Interviewer: The target is the [ribosomal protein bS18]-alanine N-acetyltransferase from Halothiobacillus sp.

Its sequence is: MATLYLPHPERIRVRQIRDPKQLEPLLALEQQAYSFPWSEQVFIDCLNSGYDLLSYHSREGLVGYSVWMPVVDELHLLNLCIAPNWQGQGVGRSALEFAKQGMPARHLRSILLEVRASNLPALKLYTRAGFVEIGRRRGYYPASANSTGEIPASAQREDAIVMRYTAP

The starting minibinder is: LKKLSEEEKEELLKKIYYEMKAKLSKANTEGERQAVYEEALAKMGEYFPEEVKDIAKMFKLYVKLRKNGLIHV

Here is the predicted structure of the unmutated complex.
Amino acid sequence: MATLYLPHPERIRVRQIRDPKQLEPLLALEQQAYSFPWSEQVFIDCLNSGYDLLSYHSREGLVGYSVWMPVVDELHLLNLCIAPNWQGQGVGRSALEFAKQGMPARHLRSILLEVRASNLPALKLYTRAGFVEIGRRRGYYPASANSTGEIPASAQREDAIVMRYTAP
Amino acid sequence: LKKLSEEEKEELLKKIYYEMKAKLSKANTEGERQAVYEEALAKMGEYFPEEVKDIAKMFKLYVKLRKNGLIHV
Repeated sequence: MATLYLPHPERIRVRQIRDPKQLEPLLALEQQAYSFPWSEQVFIDCLNSGYDLLSYHSREGLVGYSVWMPVVDELHLLNLCIAPNWQGQGVGRSALEFAKQGMPARHLRSILLEVRASNLPALKLYTRAGFVEIGRRRGYYPASANSTGEIPASAQREDAIVMRYTAP
Repeated sequence: LKKLSEEEKEELLKKIYYEMKAKLSKANTEGERQAVYEEALAKMGEYFPEEVKDIAKMFKLYVKLRKNGLIHV
């Protein structure tokens, strides 16, 4: 059985998570990464709903993970999390390339995602990966504190930017 | 009654899905979005009753994630 790796200079193995026991390392990283982390039950619901959960591993442990929803000929990216000590090293880009490489065999034509308009590092990652903005859903995300620590009194929610990568 | 080739099933599912997406782009409330999802699932269920069960689970979770701001991308 062939072991799958990210297209990355470091040796990073790709695993598909199928067993809830495999979630424990993801839960710890999720809680460190987000103000409003997914619960264990959300991850379990993803497994039970036919989503693809991938984890990325070096010899030293968990590098990151991602969650994808394949629907018809589209692949929706719902979570992409990279461990802090691996950030800024091209892992996110490599994870996107890995997903693109799997599209022909799965008859997938596009990858879609929705990202907060304020998430400039993620927008830059996706733009460089060949995603283009195709829409904006006004006020879609719950408001969070801005970079100054305030939530504007009149702005209760933040826009989602919808982006798409289309296979050649 | 609904004996379609696999190719015909794929094209019909794709048509229903993309019609749903077009209606979602015009919806302004969560009630309207929920109604659009349910209409699409009903259309799918006429031709794909087994597939609708799986798709319904997938969409229910997706709607919950979006509504709660839990898409972490």

Designer: Every structure and change in binding here is a computed prediction, not a measurement.

Interviewer: Does Y17H/V73A impair binding to the target?

Designer: No, predicted binding improves, making this the incumbent. In the binder's first helix, H17 keeps tyrosine's hydrogen bond to target E74 but loses the one to H76. At the binder's tail, A73 still touches target L77 and L113 while giving up L78, N79 and Y126. A small terminal residue may fit more easily, though neither edit is tested alone.

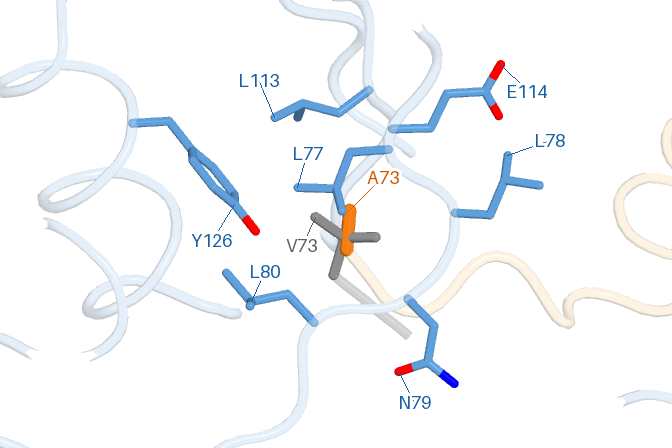
V73A near target L77, L113 and Y126, with the old side chain gray, the new one orange and target residues blue. Throughout, dashed lines are the polar contacts of just the one model drawn; the text goes by what most predictions agree on, which may be fewer bonds.

Interviewer: Does the binder bind better with L65A/I71L?

Designer: No, it is predicted to do far worse, with no reliable placement on the target. In the incumbent, L65 rests against target W38, and I71 against target L78. Shortening the leucine may remove hydrophobic support, but the altered branching at 71 could also matter.

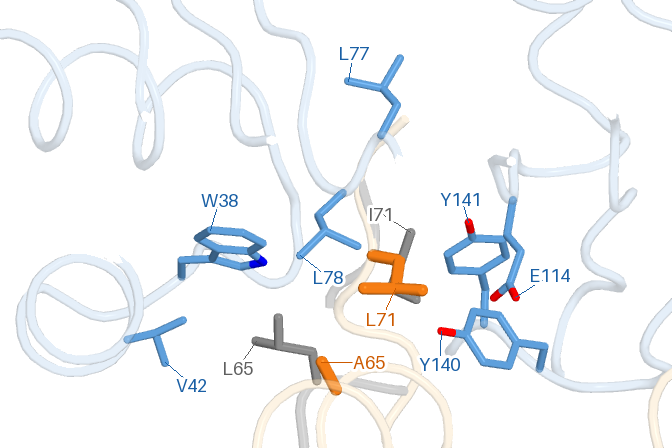
L65A/I71L with target W38, L78 and Y141.

Interviewer: Would H17W/H72Q give the target a stronger partner?

Designer: No, an equivalent one in the prediction, so the incumbent stays. Binder W17 preserves histidine's contacts. Q72 keeps target Y34 and backbone pairing with L78, but loses F36, W38, N79 and L80. New contacts elsewhere, including a bond from the binder's A73 backbone to target Y126, may compensate.

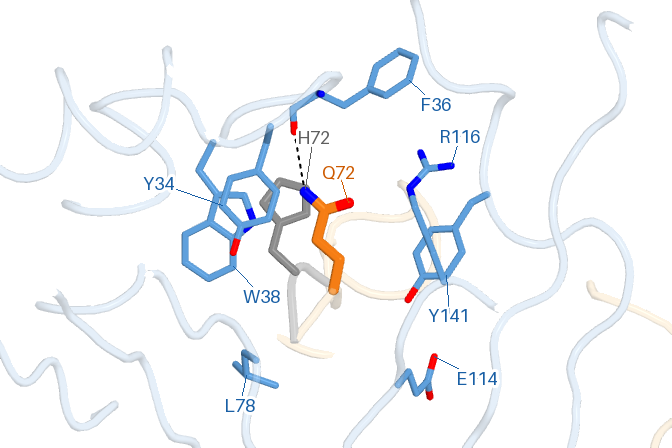
H72Q among target Y34, F36, W38 and L78.

Interviewer: How does K14R/M58K change binding?

Designer: It boosts predicted binding, and both edits carry forward. In the binder's third helix, K58 lies against target Y51 and M69, as methionine did, and adds a hydrogen bond to the P70 backbone. Lysine plausibly suits this spot by combining a long hydrocarbon stem with a polar tip. Binder R14 loses lysine's contact with target D73, and its contribution cannot be separated.

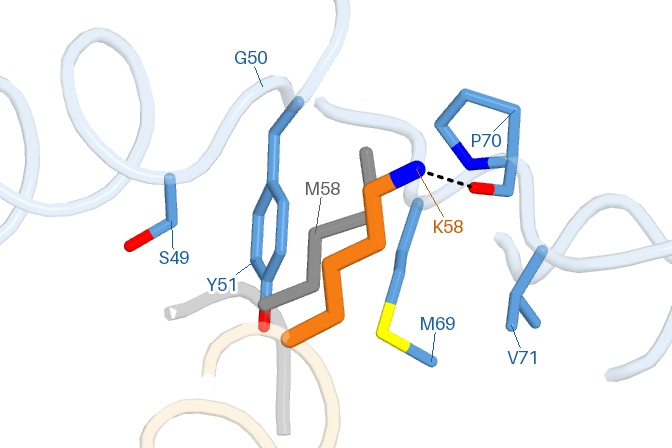
M58K beside target Y51, M69 and P70.

Interviewer: Is Y37W/R66Y likely to reinforce the interaction?

Designer: No, it is expected to undermine it. Binder W37 loses tyrosine's contacts with target V72 and E74. Binder Y66 hydrogen-bonds to target R137, but removes a positive charge beside target E114, which may cost more than the new bond repays.

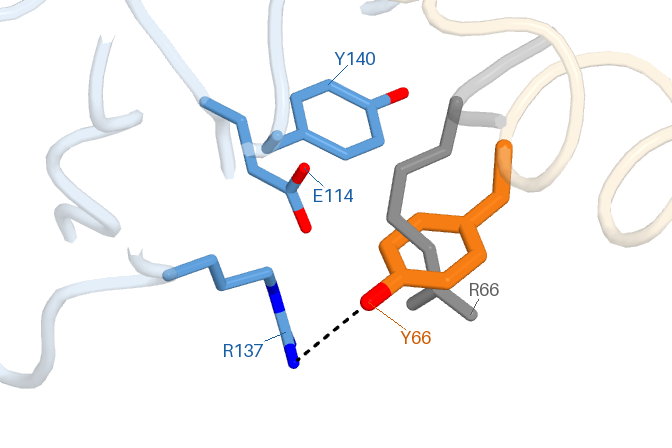
R66Y with target E114, R137 and Y140.

Interviewer: Does Y37F/A73K impair binding?

Designer: Yes, predicted binding falls sharply, and the binder shifts position. K73 leaves target L77 for a salt bridge with E30 and contacts with Y34, F36 and W38. Binder F37 lets go of target V72 and E74. I suspect the long, charged lysine cannot settle where alanine sat.

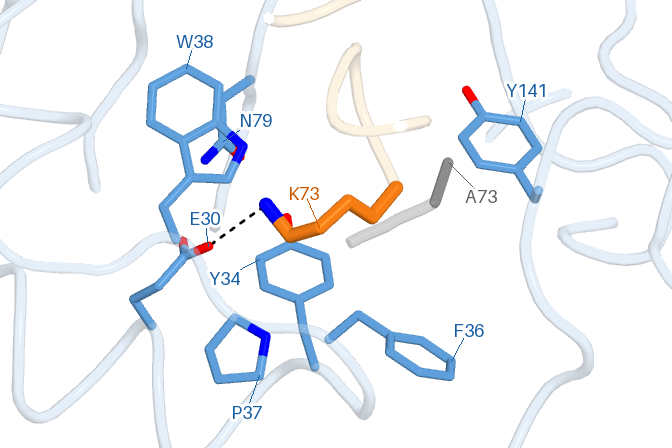
A73K near target E30, Y34 and W38, with the old binder laid onto the new pose.

Interviewer: Is binding better with Y62L/I71T?

Designer: No, it is modelled as worse. Binder L62 still meets target M69 and L78, but lacks the hydroxyl that bonded to E114. Binder T71 hydrogen-bonds to target E114 and Y140 while losing L78. These polar gains apparently do not replace the aromatic ring and greasy isoleucine.

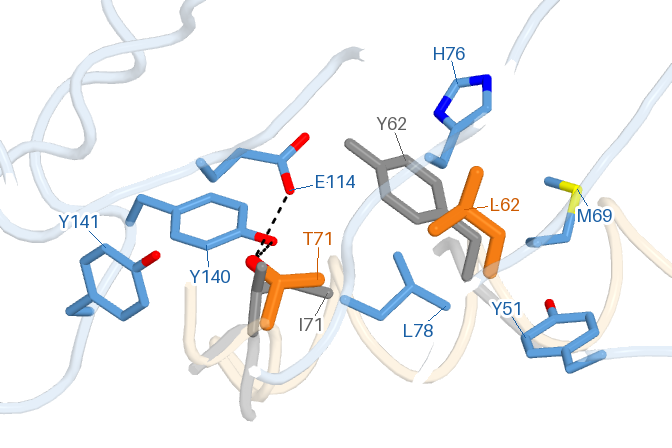
Y62L/I71T with target M69, L78, E114 and Y140.

Interviewer: Does K21H/A73Y make a stronger partner than the incumbent?

Designer: No, a weaker one is predicted. Binder position 21 trades contact with target D73 for a hydrogen bond to E74. Binder Y73 reaches target L80 and Y126 instead of L77. That fits a preference for a small final residue, although H21 may share the blame.

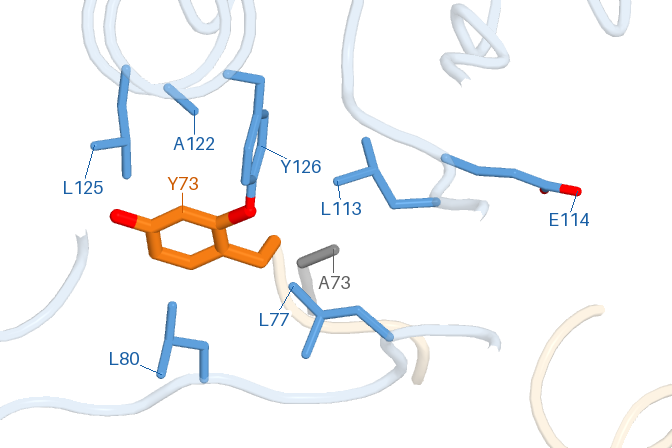
A73Y near target L77, L80 and Y126.

Interviewer: Briefly, what does R33F/L70F do to binding?

Designer: It erodes computed binding. Binder F33 gives up arginine's salt bridge to target E74 and its contacts with H76 and L112. Binder F70 meets target F36 and W38 just as leucine did, so the ring finds no new partners. Either the lost charge or the added bulk could be responsible.

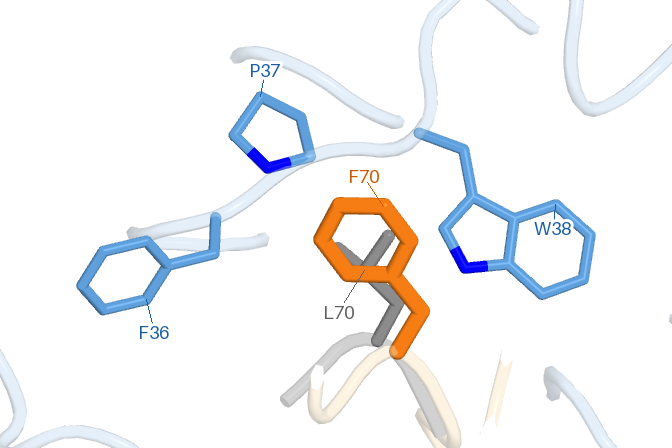
L70F beside target F36, P37 and W38.

Interviewer: Is the interaction likely to be reinforced by K58A/H72K?

Designer: No, it is predicted to be severely undermined. Binder A58 is too short to reach target M69 or bond to P70. Binder K72 retains most of histidine's contacts but loses backbone pairing with target L80. Loosening helix and tail together may explain the large drop.

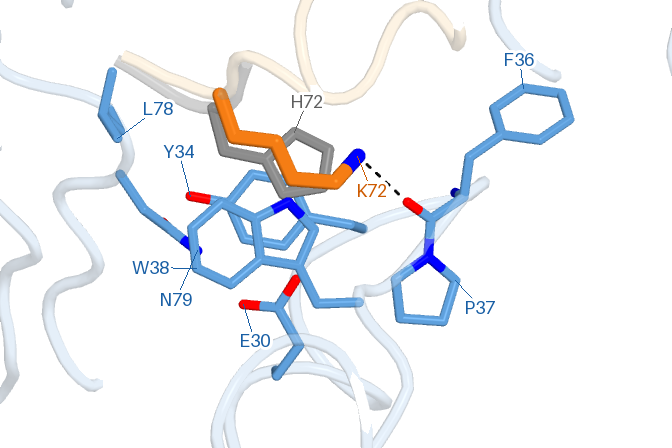
H72K among target Y34, W38, L78 and N79.

Interviewer: Does R33M/R66S impair binding?

Designer: Yes, modelled binding is impaired. Binder M33 cannot form the salt bridge to target E74 and only grazes R137. Binder S66 hydrogen-bonds to target Y140 but no longer reaches E114. Both edits remove a positive charge near a target acid, which may be the cost.

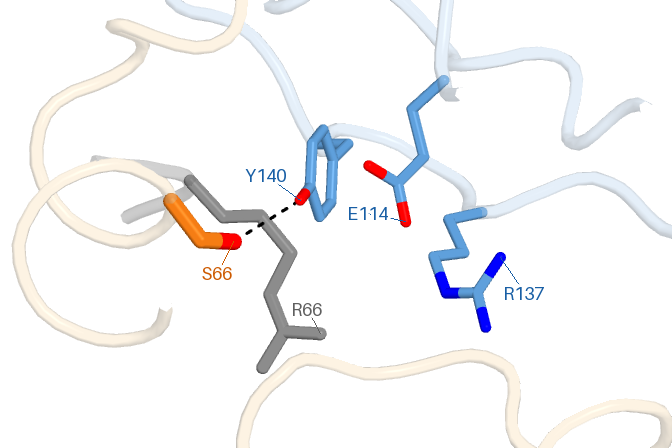
R66S with target E114, R137 and Y140.

Interviewer: Does the binder do better with Y37Q/F59Y?

Designer: No, predicted binding is about the same, and the incumbent stays. Binder Y59 keeps target V71 but loses M69, while Q37 has no stable contact. This suggests binder Y37 is dispensable, pointing toward R66Y and A73K in the earlier losses.

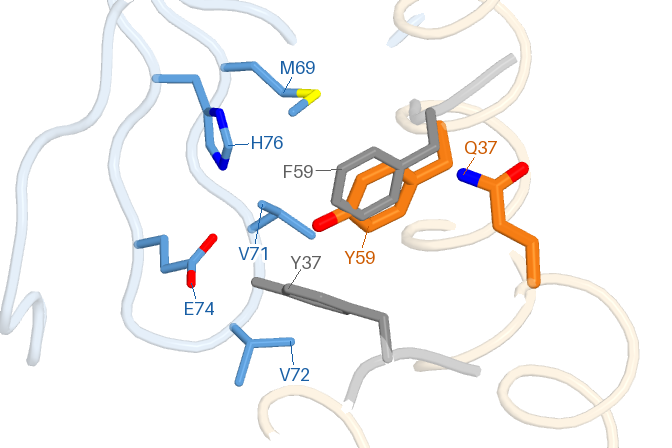
Y37Q/F59Y with target M69, V71, V72 and E74.

Interviewer: Would N28L/L65S give the target a stronger partner?

Designer: No, a far weaker one is predicted, and the bound arrangement becomes uncertain. Binder N28 only brushes target I134 and R164, whereas L65 leans on target W38. Both variants that shrink L65 fare this way, so I infer that its hydrophobic bulk matters.

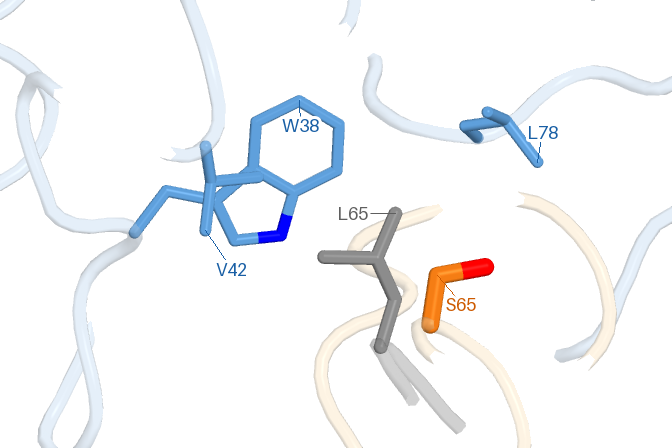
L65S near target W38, V42 and L78.

Interviewer: How does S5T/R33K change binding?

Designer: It boosts predicted binding and becomes the incumbent. Neither new residue holds a target contact, so binder R33's salt bridge to target E74 appears unnecessary. Along the binder's first helix, L13 and R14 now meet target V72 and D73, while M20, L24 and A27 disengage. These changes do not clearly explain the gain.

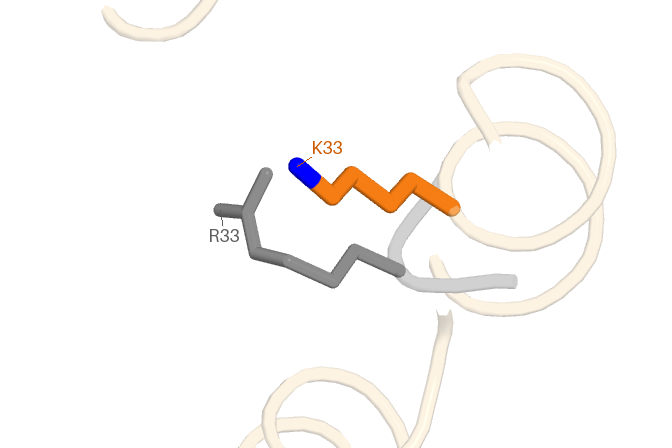
R33K, with the old binder laid onto the new pose and no target residue close enough to draw.

Interviewer: Is K2R/P49K likely to reinforce the interaction?

Designer: No, it is expected to weaken it greatly. Both positions sit in binder loops without lasting target contact before or after, so contacts offer no explanation. Losing the rigid proline might disturb the binder's own fold.

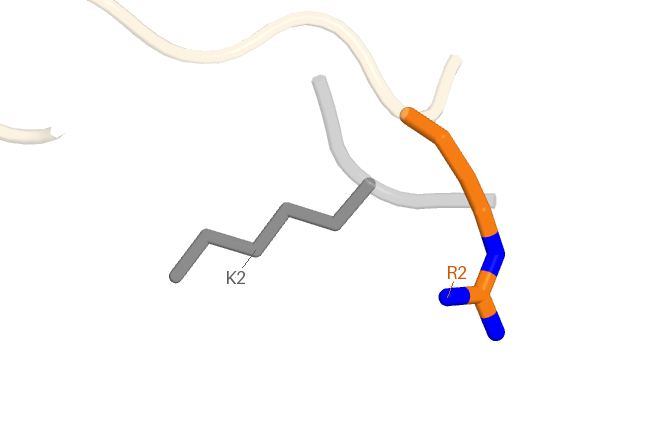
K2R, with no target residue close enough to draw.

Interviewer: Does L13D/R14Y impair binding?

Designer: Yes, heavily, in the prediction. Binder D13 loses leucine's contact with target V72, and Y14 loses arginine's contacts with target D73 and R109. Aspartate is a poor match for a hydrophobic valine, so this stretch of helix may lose its footing.

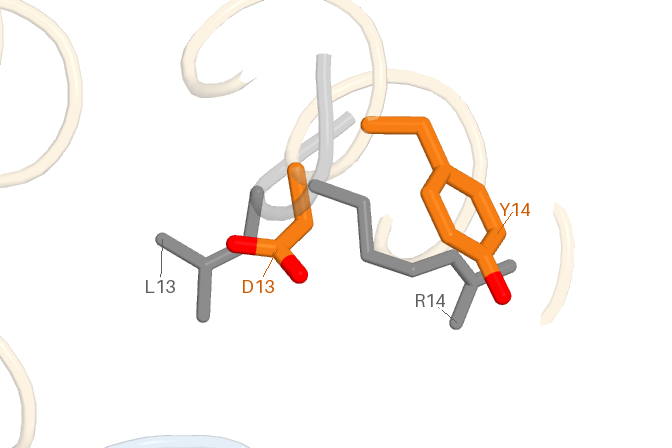
L13D/R14Y, with the old binder laid onto the new pose and no target residue close enough to draw.

Interviewer: Is binding better with L13Q/K67Y?

Designer: No, it is computed to be far worse. Binder Q13 still touches target V72, and position 67 has no stable contact either way. The contacts leave this unexplained, though both polar replacements of L13 accompany large losses.

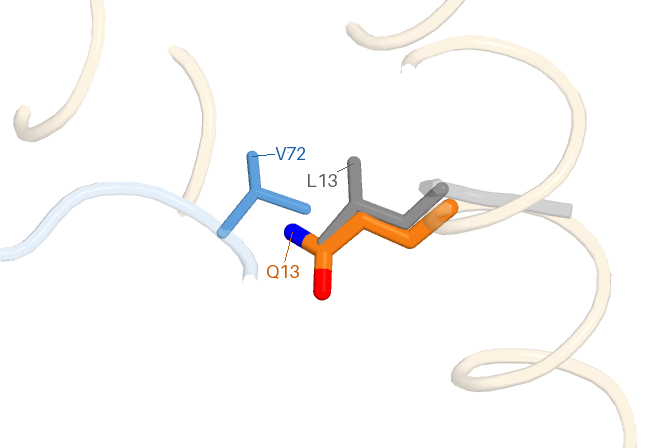
L13Q beside target V72.

Interviewer: Which design is best overall?

Designer: The one carrying S5T/K14R/Y17H/R33K/M58K/V73A, predicted to bind far better than the start, with a confidently modelled interface.

Its sequence is: LKKLTEEEKEELLRKIHYEMKAKLSKANTEGEKQAVYEEALAKMGEYFPEEVKDIAKKFKLYVKLRKNGLIHA

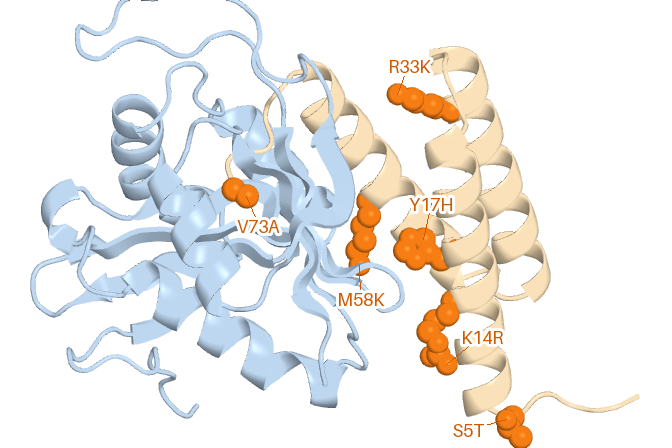
The whole final complex, with the target pale blue, the binder pale orange and side chains that differ from the start as orange spheres.

Interviewer: What does this target want from a binder?

Designer: The edits come in pairs, so preferences at single positions are inferences. In the binder's third helix, the predictions favor a long hydrogen-bond donor at 58 for the backbone of target P70, tyrosine at 62 against target M69 and L78, leucine at 65 on target W38, and arginine at 66 beside target E114.

In the binder's tail, they favor L70 on target W38, hydrophobic I71 on target L78, H72 pairing its backbone with target L78 and L80, and a small residue at 73 by target L77. In the first helix, hydrophobic L13 covers target V72, while H17 and K21 meet target E74.

They disfavor shrinking binder L65, making 13 polar, neutralizing 66, putting a bulky or charged residue at 73, and possibly replacing P49.